Side-chain swaps in a minibinder against a DUF1878 family protein

A helical leucine, surrounded by binder side chains and hydrogen-bonded through its backbone, lies at the center of the modelled site on the target, a DUF1878 family protein from Bacillota. All structures and outcomes here are computed, so the effects are plausible predictions that no measurement has confirmed.

Target sequence: MMFKQDYIIRQIESLSSLLAKLLFNKDSTTYDLPSQEAYGQSDLLYKQLEALLAEGKINEAEDTLFKELDGGNLRYFELALDFYGKLNGFDDQYLAAHNYSREEIEEGLKAIAERFGLPL

Starting minibinder, 64 residues: MESFEKKMLKNIDKVFEKAIEKLEHHHHYSHEEIEYIKKRYKELIEKPDSENLAEIFKILLKIV

Backbone model:
């Protein structure tokens, strides 16, 4: 009997967790907003992505993330980790209903890492 | 760019050390296997070019 369930979910979790530990010394992939008077551009993008995801617009949110991504600012990497962590929490049926897939989460994480100059 | 690599390199030994401690408690790996992993990591981190960092990532994904 083989355990075939959640291999890709676990692989995504392992990659995300490793990146959070290496870059932010954190055990979680969450993005923490500062007080509102300290908002920068990445905090505004977080709010925009949150709204798009609440509307089920996964591909539009991902496109917006990559469009606005600043490869010189780790806050955007931290935001990307939070974003894909939320996507990985959706079940496969929900992802498919919104023209997305579990495999695209791992591909997106690798593309973010590449944008920041990390191998893999 | 340069700050990302420096931040990662600052944390990478800590992440590796914690992962090795975990392996020693789980009994999935023999002492010889753990010593091989430590030796391999030390060789790779001495020259952390992009190829060696990719290999370190593969090691860490297996053991973290």
């Amino acid at each position: 009997m083989m355990f075939k369930q959640d291999y890709i979910i676990r692989q995504i979790e392992s990659l995300s967790s490793l990146l959070a530990k290496l870059l932010f010394n954190k055990d979680s992939t969450t993005y923490d907003l500062p007080s509102q008077e300290a908002y920068g551009q990445s905090d505004l993008l977080y709010k925009q992505l949150e709204a798009l995801l609440a509307e089920g617009k996964i591909n539009e949110a991902e496109d917006t993330l990559f469009k606005e991504l600043d490869g010189g600012n780790l806050r955007y990497f931290e935001l990307a980790l939070d974003f894909y962590g939320k996507l990985n929490g959706f079940d496969d049926q929900y992802l498919a209903a919104h023209n997305y897939s579990r495999e695209e989460i791992e591909e997106g994480l690798k593309a973010i890492a590449e944008r920041f100059g990390l191998p893999l | 760019m340069e700050s990302f690599e420096k931040k990662m390199l600052k944390n990478i030994d800590k992440v590796f050390e914690k992962a090795i401690e975990k392996l020693e408690h789980h009994h999935h790996y023999s002492h010889e296997e753990i010593e091989y992993i430590k030796k391999r990591y030390k060789e790779l981190i001495e020259k952390p070019d992009s190829e060696n960092l990719a290999e370190i990532f593969k090691i860490l994904l297996k053991i973290v």

That leucine is target L22. From binder helix 1, M8, I12 and V15 rest against it and N11 bonds to its backbone, while F57 reaches it from helix 3. Helix 1 also covers target L74 and F116, and helix 3 covers target L15 and L18. Each design is compared with the working design, the best so far, which is initially the starting sequence.

The swap L61A is predicted to diminish binding. Binder L61, on helix 3, lies against target S14, L15 and L18, whereas the alanine design has no reliable placement on the target. A methyl group is probably too short to cover this largely nonpolar patch.

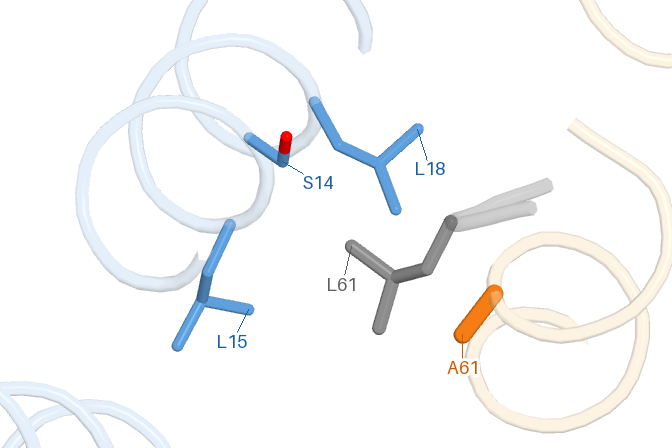
L61A beside target S14, L15 and L18, with the old side chain gray, the new one orange and target residues blue. Only one of the repeated predictions is pictured each time, with dashes for its possible hydrogen bonds; the text follows the consensus of the predictions, so the two can differ.

L61F is disfavored by the calculation. Phenylalanine is hydrophobic like leucine, yet the binder's position becomes uncertain. The surface around target L15 and L18 may suit a branched side chain better than a broad, rigid ring.

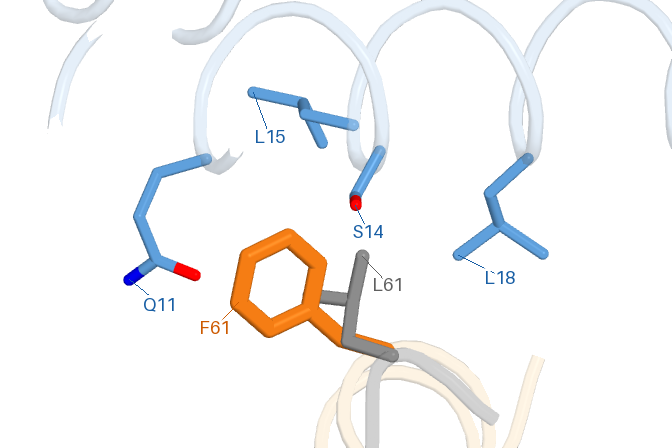
L61F with target Q11, S14, L15 and L18.

F4D, on binder helix 1, is expected to hurt. The original ring lies across target G71, G72, L74 and F116, and no dependable complex emerges with aspartate. Burying a carboxylate among these uncharged residues would likely cost hydration with little in return.

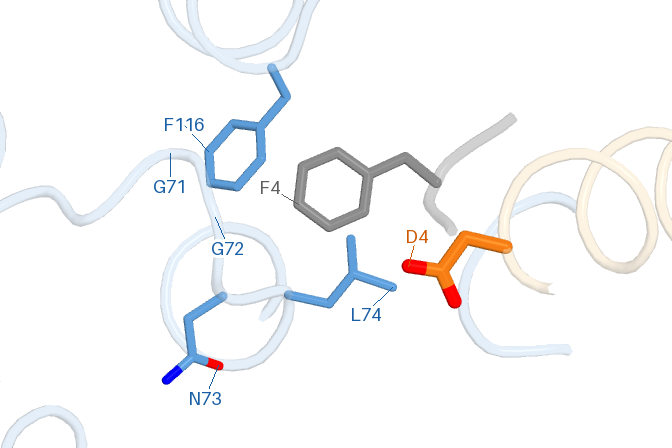
F4D, overlaid on the earlier pose, near target G71, G72, L74 and F116.

The calculation disfavors F4S. Serine carries no charge, but the docking is again unresolved. Its small, polar side chain presumably cannot replace the ring's packing against target L74 and F116.

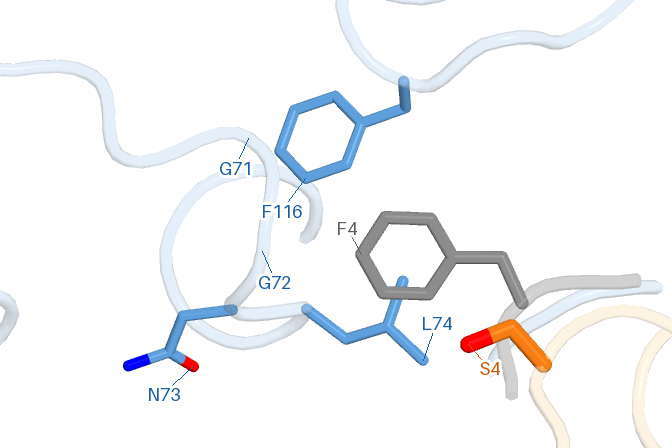
F4S, overlaid on the earlier pose, near target G71, G72, L74 and F116.

L61S is predicted to be harmful. The model cannot place this design with confidence. Serine probably shares alanine's lack of reach, while also presenting a hydroxyl where leucine meets the hydrocarbon of target L15 and L18.

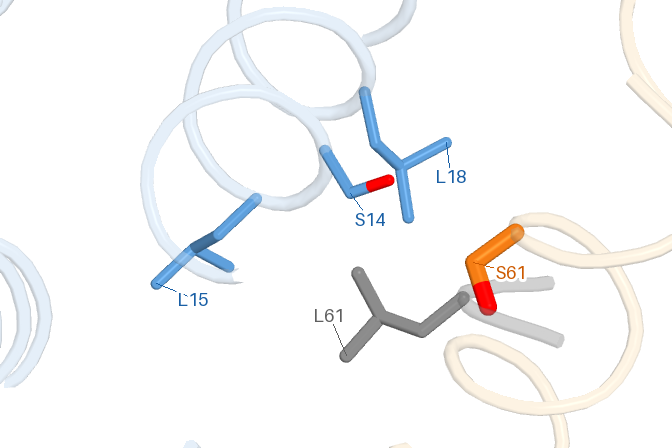
L61S with target S14, L15 and L18.

F4H is predicted to diminish binding. Histidine keeps a flat ring at the position facing target L74 and F116, but yields no trustworthy pose. This suggests that hydrophobicity matters more here than aromaticity.

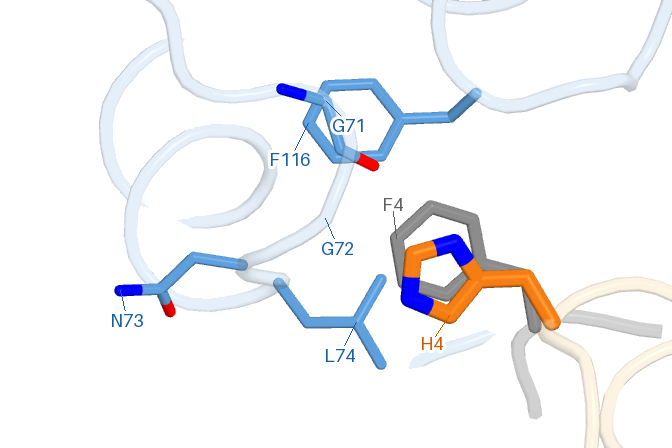
F4H near target G71, G72, L74 and F116.

The design carrying F4E is disfavored by the calculation. Glutamate is a methylene longer than aspartate and leaves the complex similarly ill defined. The extra reach apparently does not compensate for a charge near target L74 and F116.

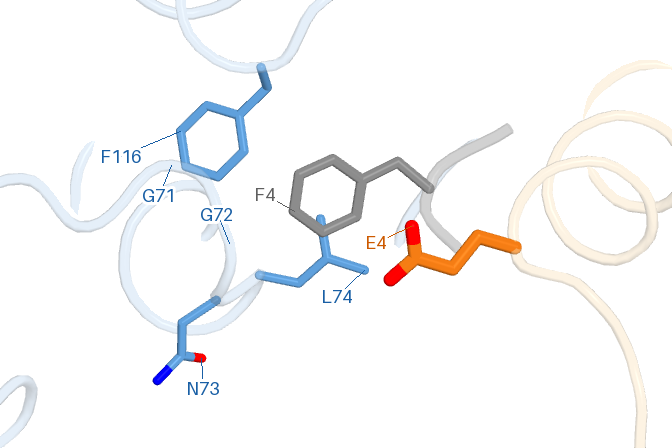
F4E, overlaid on the earlier pose, near target G71, G72, L74 and F116.

K7G, on helix 1, is predicted to be harmless. Lysine leans on target L74, whereas glycine only grazes target L22. Meanwhile binder F4 and M8 pick up target L23, and binder F57 picks up target P119, which may offset the loss. With no clear gain, the swap is not kept.

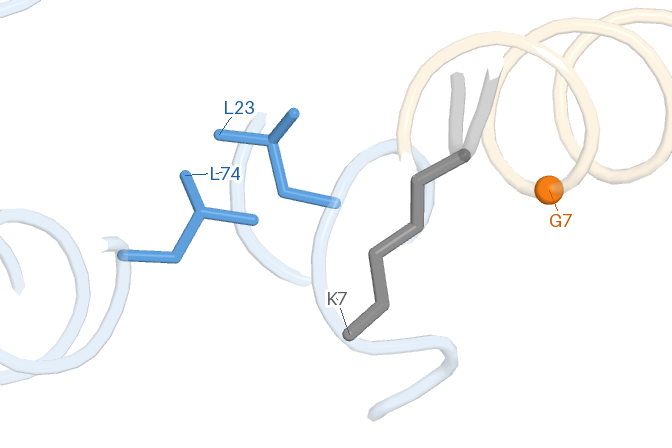
K7G with target L23 and L74.

F4Q is expected to hurt. Glutamine resembles glutamate without the charge, and it too gives no settled arrangement. A polar amide seems a poor substitute for phenylalanine against target L74 and F116.

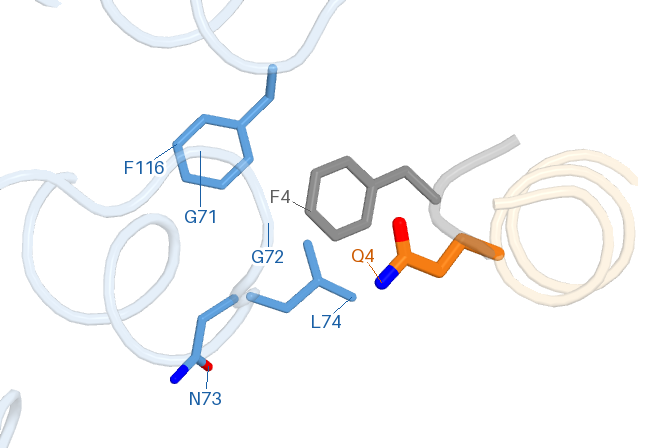
F4Q, overlaid on the earlier pose, near target G71, G72, L74 and F116.

With L61P, binding is predicted to diminish. The binder's placement is doubtful once the leucine on target S14, L15 and L18 is gone. Proline has little reach and lacks a backbone amide hydrogen, so it may also distort the end of helix 3.

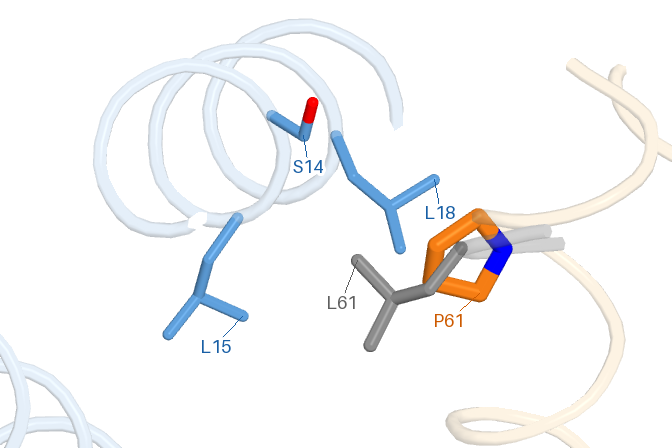
L61P with target S14, L15 and L18.

The double swap F4R/K7T is predicted to be harmful. Both original residues touch target L74, and the new design has no credible docking. Arginine's charge is a plausible cause, given the other polar swaps at position 4, but its effect cannot be separated from threonine's.

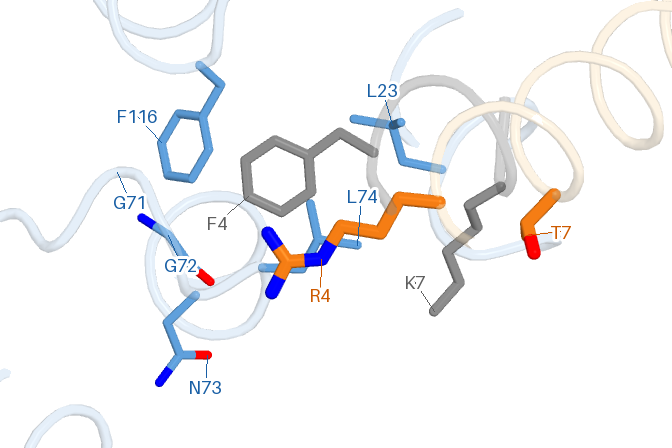
F4R/K7T, overlaid on the earlier pose, near target L23, L74 and F116.

K7I is predicted to boost binding. Isoleucine retains lysine's contact with target L74 and adds target L23. A branched hydrocarbon probably fits between these leucines better than a flexible, charged chain. K7I enters the working design.

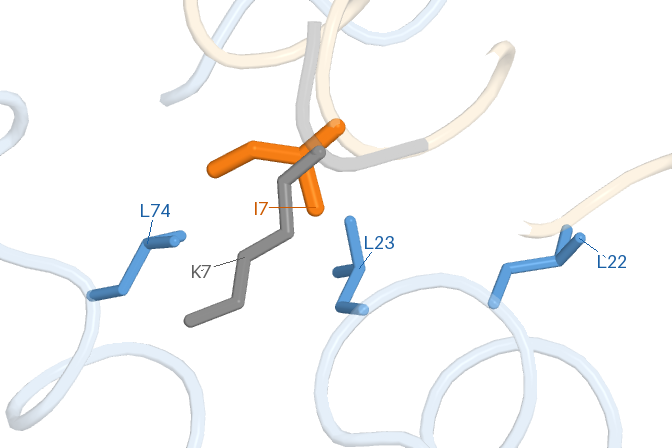
K7I with target L22, L23 and L74.

The calculation disfavors K14N/L61K. On helix 1, K14 only brushes target N25 in the working design, and asparagine finds no lasting partner. Binder K61 trades leucine's packing on target S14, L15 and L18 for a salt bridge with target E106, and binder M8 loses target L118. The ion pair may not repay the lost packing, although neither swap is tested alone.

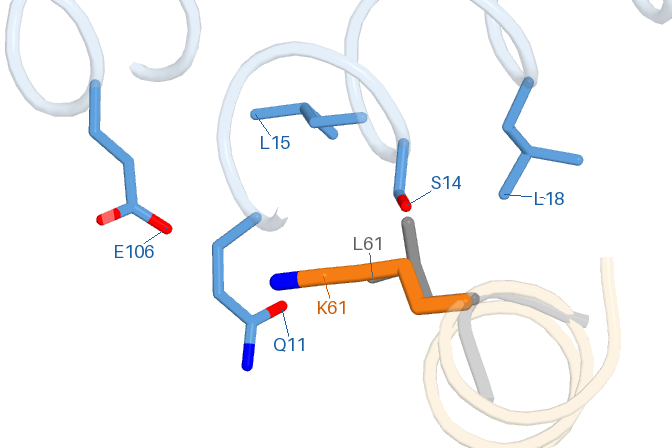
L61K with target S14, L15, L18 and E106.

L60H, on helix 3, is expected to hurt badly. Binder L60 sits against target L18, and with histidine the model finds no convincing complex. A polar ring likely disrupts the hydrophobic cover that binder L60 and L61 together give this leucine.

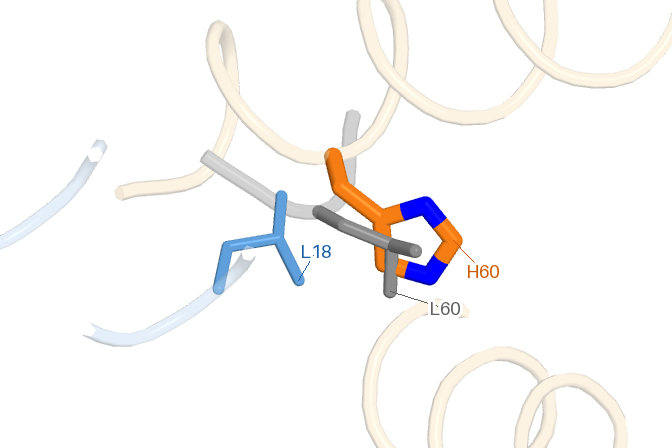
L60H with target L18.

M8W, on helix 1, is predicted to diminish binding. Tryptophan keeps methionine's contacts with target L22 and L118 and adds target L23, so the contacts do not explain the result. The bulky indole may simply fit less comfortably than a flexible methionine.

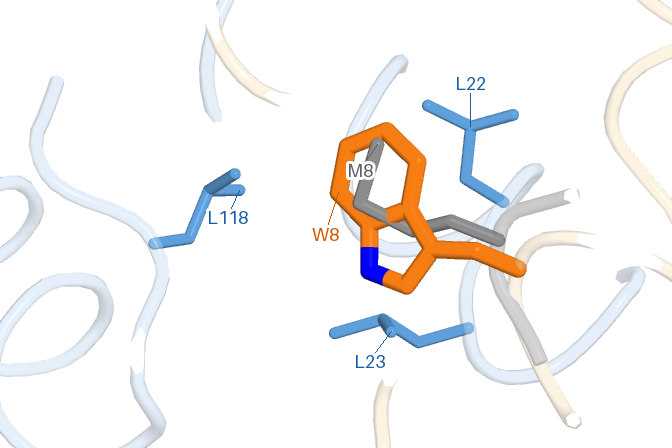
M8W with target L22, L23 and L118.

E2N is strongly favored by the calculation. Glutamate, in the loop before binder helix 1, has no persistent target partner, whereas asparagine hydrogen-bonds to the backbone of target G117. Binder E5 also comes to rest on target L118. An amide can donate a hydrogen bond, as a carboxylate cannot, and may thereby fasten this end of the binder to the target loop. The working design becomes E2N/K7I.

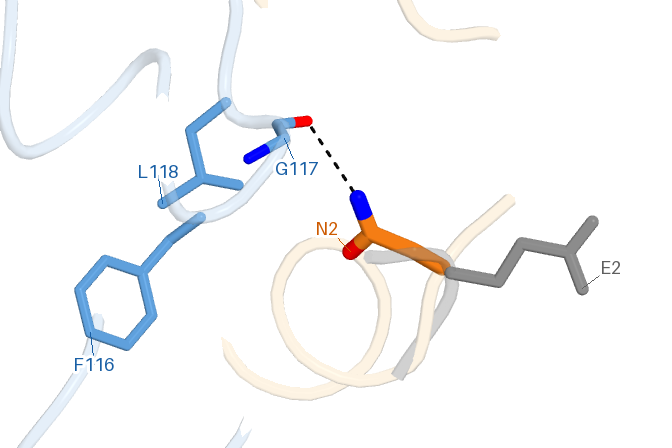
E2N with target F116, G117 and L118.

F4L is predicted to be helpful. In the working design, phenylalanine touches target G72, L74, F116 and L118. Leucine gives up G72, keeps the rest and reaches target L23 and F77, although binder E5 loses its packing on L118. It seems to settle further into the hydrophobic cluster than the ring does, and is carried forward.

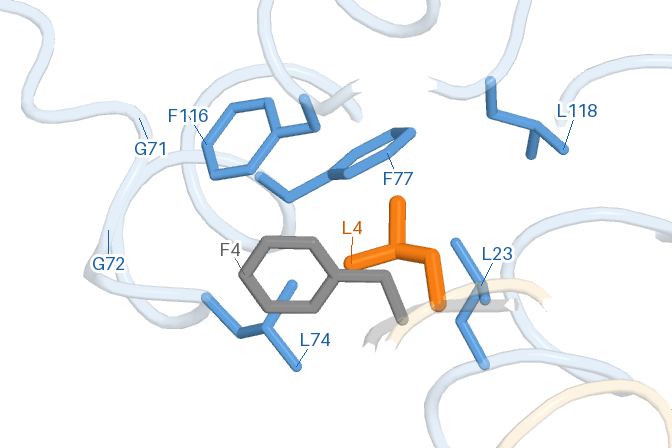
F4L with target L23, L74, F77, F116 and L118.

L4I/A54W is expected to help. Isoleucine preserves leucine's contacts except for target F77. On helix 3, A54 by now makes no consistent contact, whereas tryptophan spreads over target L118, P119 and L120. Covering that nonpolar loop is a plausible source of the gain, but neither swap is isolated. Both join the working design.

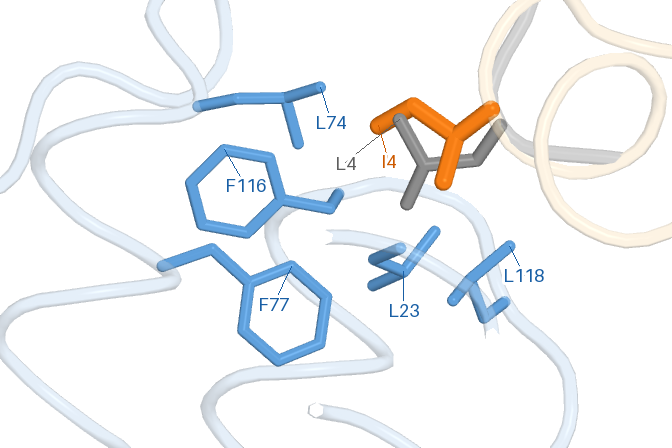
L4I with target L23, L74, F77, F116 and L118.

E5V, on helix 1, is predicted to diminish binding sharply. Glutamate only skims target L118 and P119, and valine holds no stable contact. Binder I4 gains target F77, but binder W54 loses L118 and P119. The effect may therefore be indirect: valine is a poorer helix former and could shift how the binder meets this loop. E5 stays.

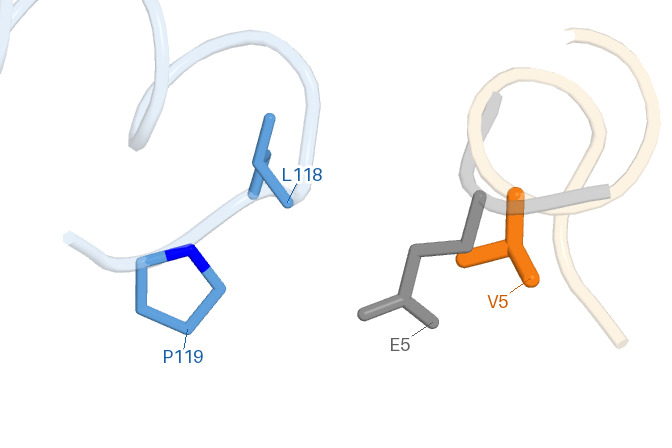
E5V with target L118 and P119.

The best design overall is E2N/F4I/K7I/A54W. The calculation favors it over the start by a wide margin and models its interface with confidence.

Final sequence: MNSIEKIMLKNIDKVFEKAIEKLEHHHHYSHEEIEYIKKRYKELIEKPDSENLWEIFKILLKIV

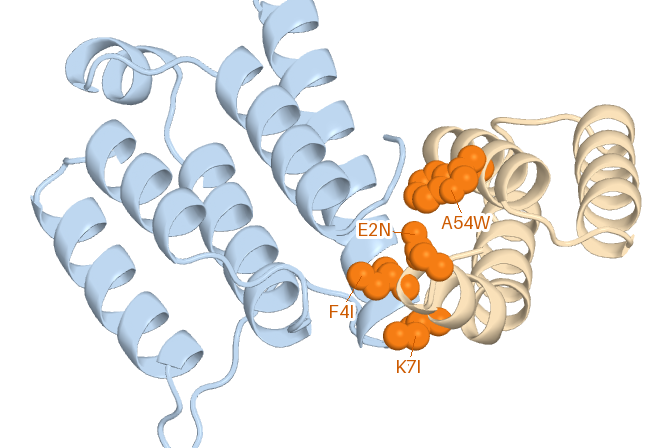
The final complex, with the target pale blue, the binder pale orange and side chains that differ from the start as orange spheres.

For this target, the predictions favor a hydrophobic face with a few well-placed hydrogen bonds. On binder helix 1, they prefer leucine or isoleucine at position 4, against target L23, L74, F116 and L118, and isoleucine at position 7, against target L23. Binder M8, I12 and V15 enclose target L22. On helix 3, F57, L60 and L61 cover the target helix around L18, and W54, favored together with I4, lies over target L118 to L120. Binder N2 and N11 bond to the target backbone at G117 and L22, respectively, and binder K14 bonds to target N25. The roles of binder N11, I12, V15 and F57 rest on modelled contacts alone.

The predictions argue against polar or charged side chains at binder position 4, histidine at 60, and small, polar, aromatic or proline replacements for L61. Added hydrophobicity is not favored everywhere: methionine is preferred to tryptophan at position 8, and glutamate is strongly preferred to valine at position 5, despite its marginal contact with the target.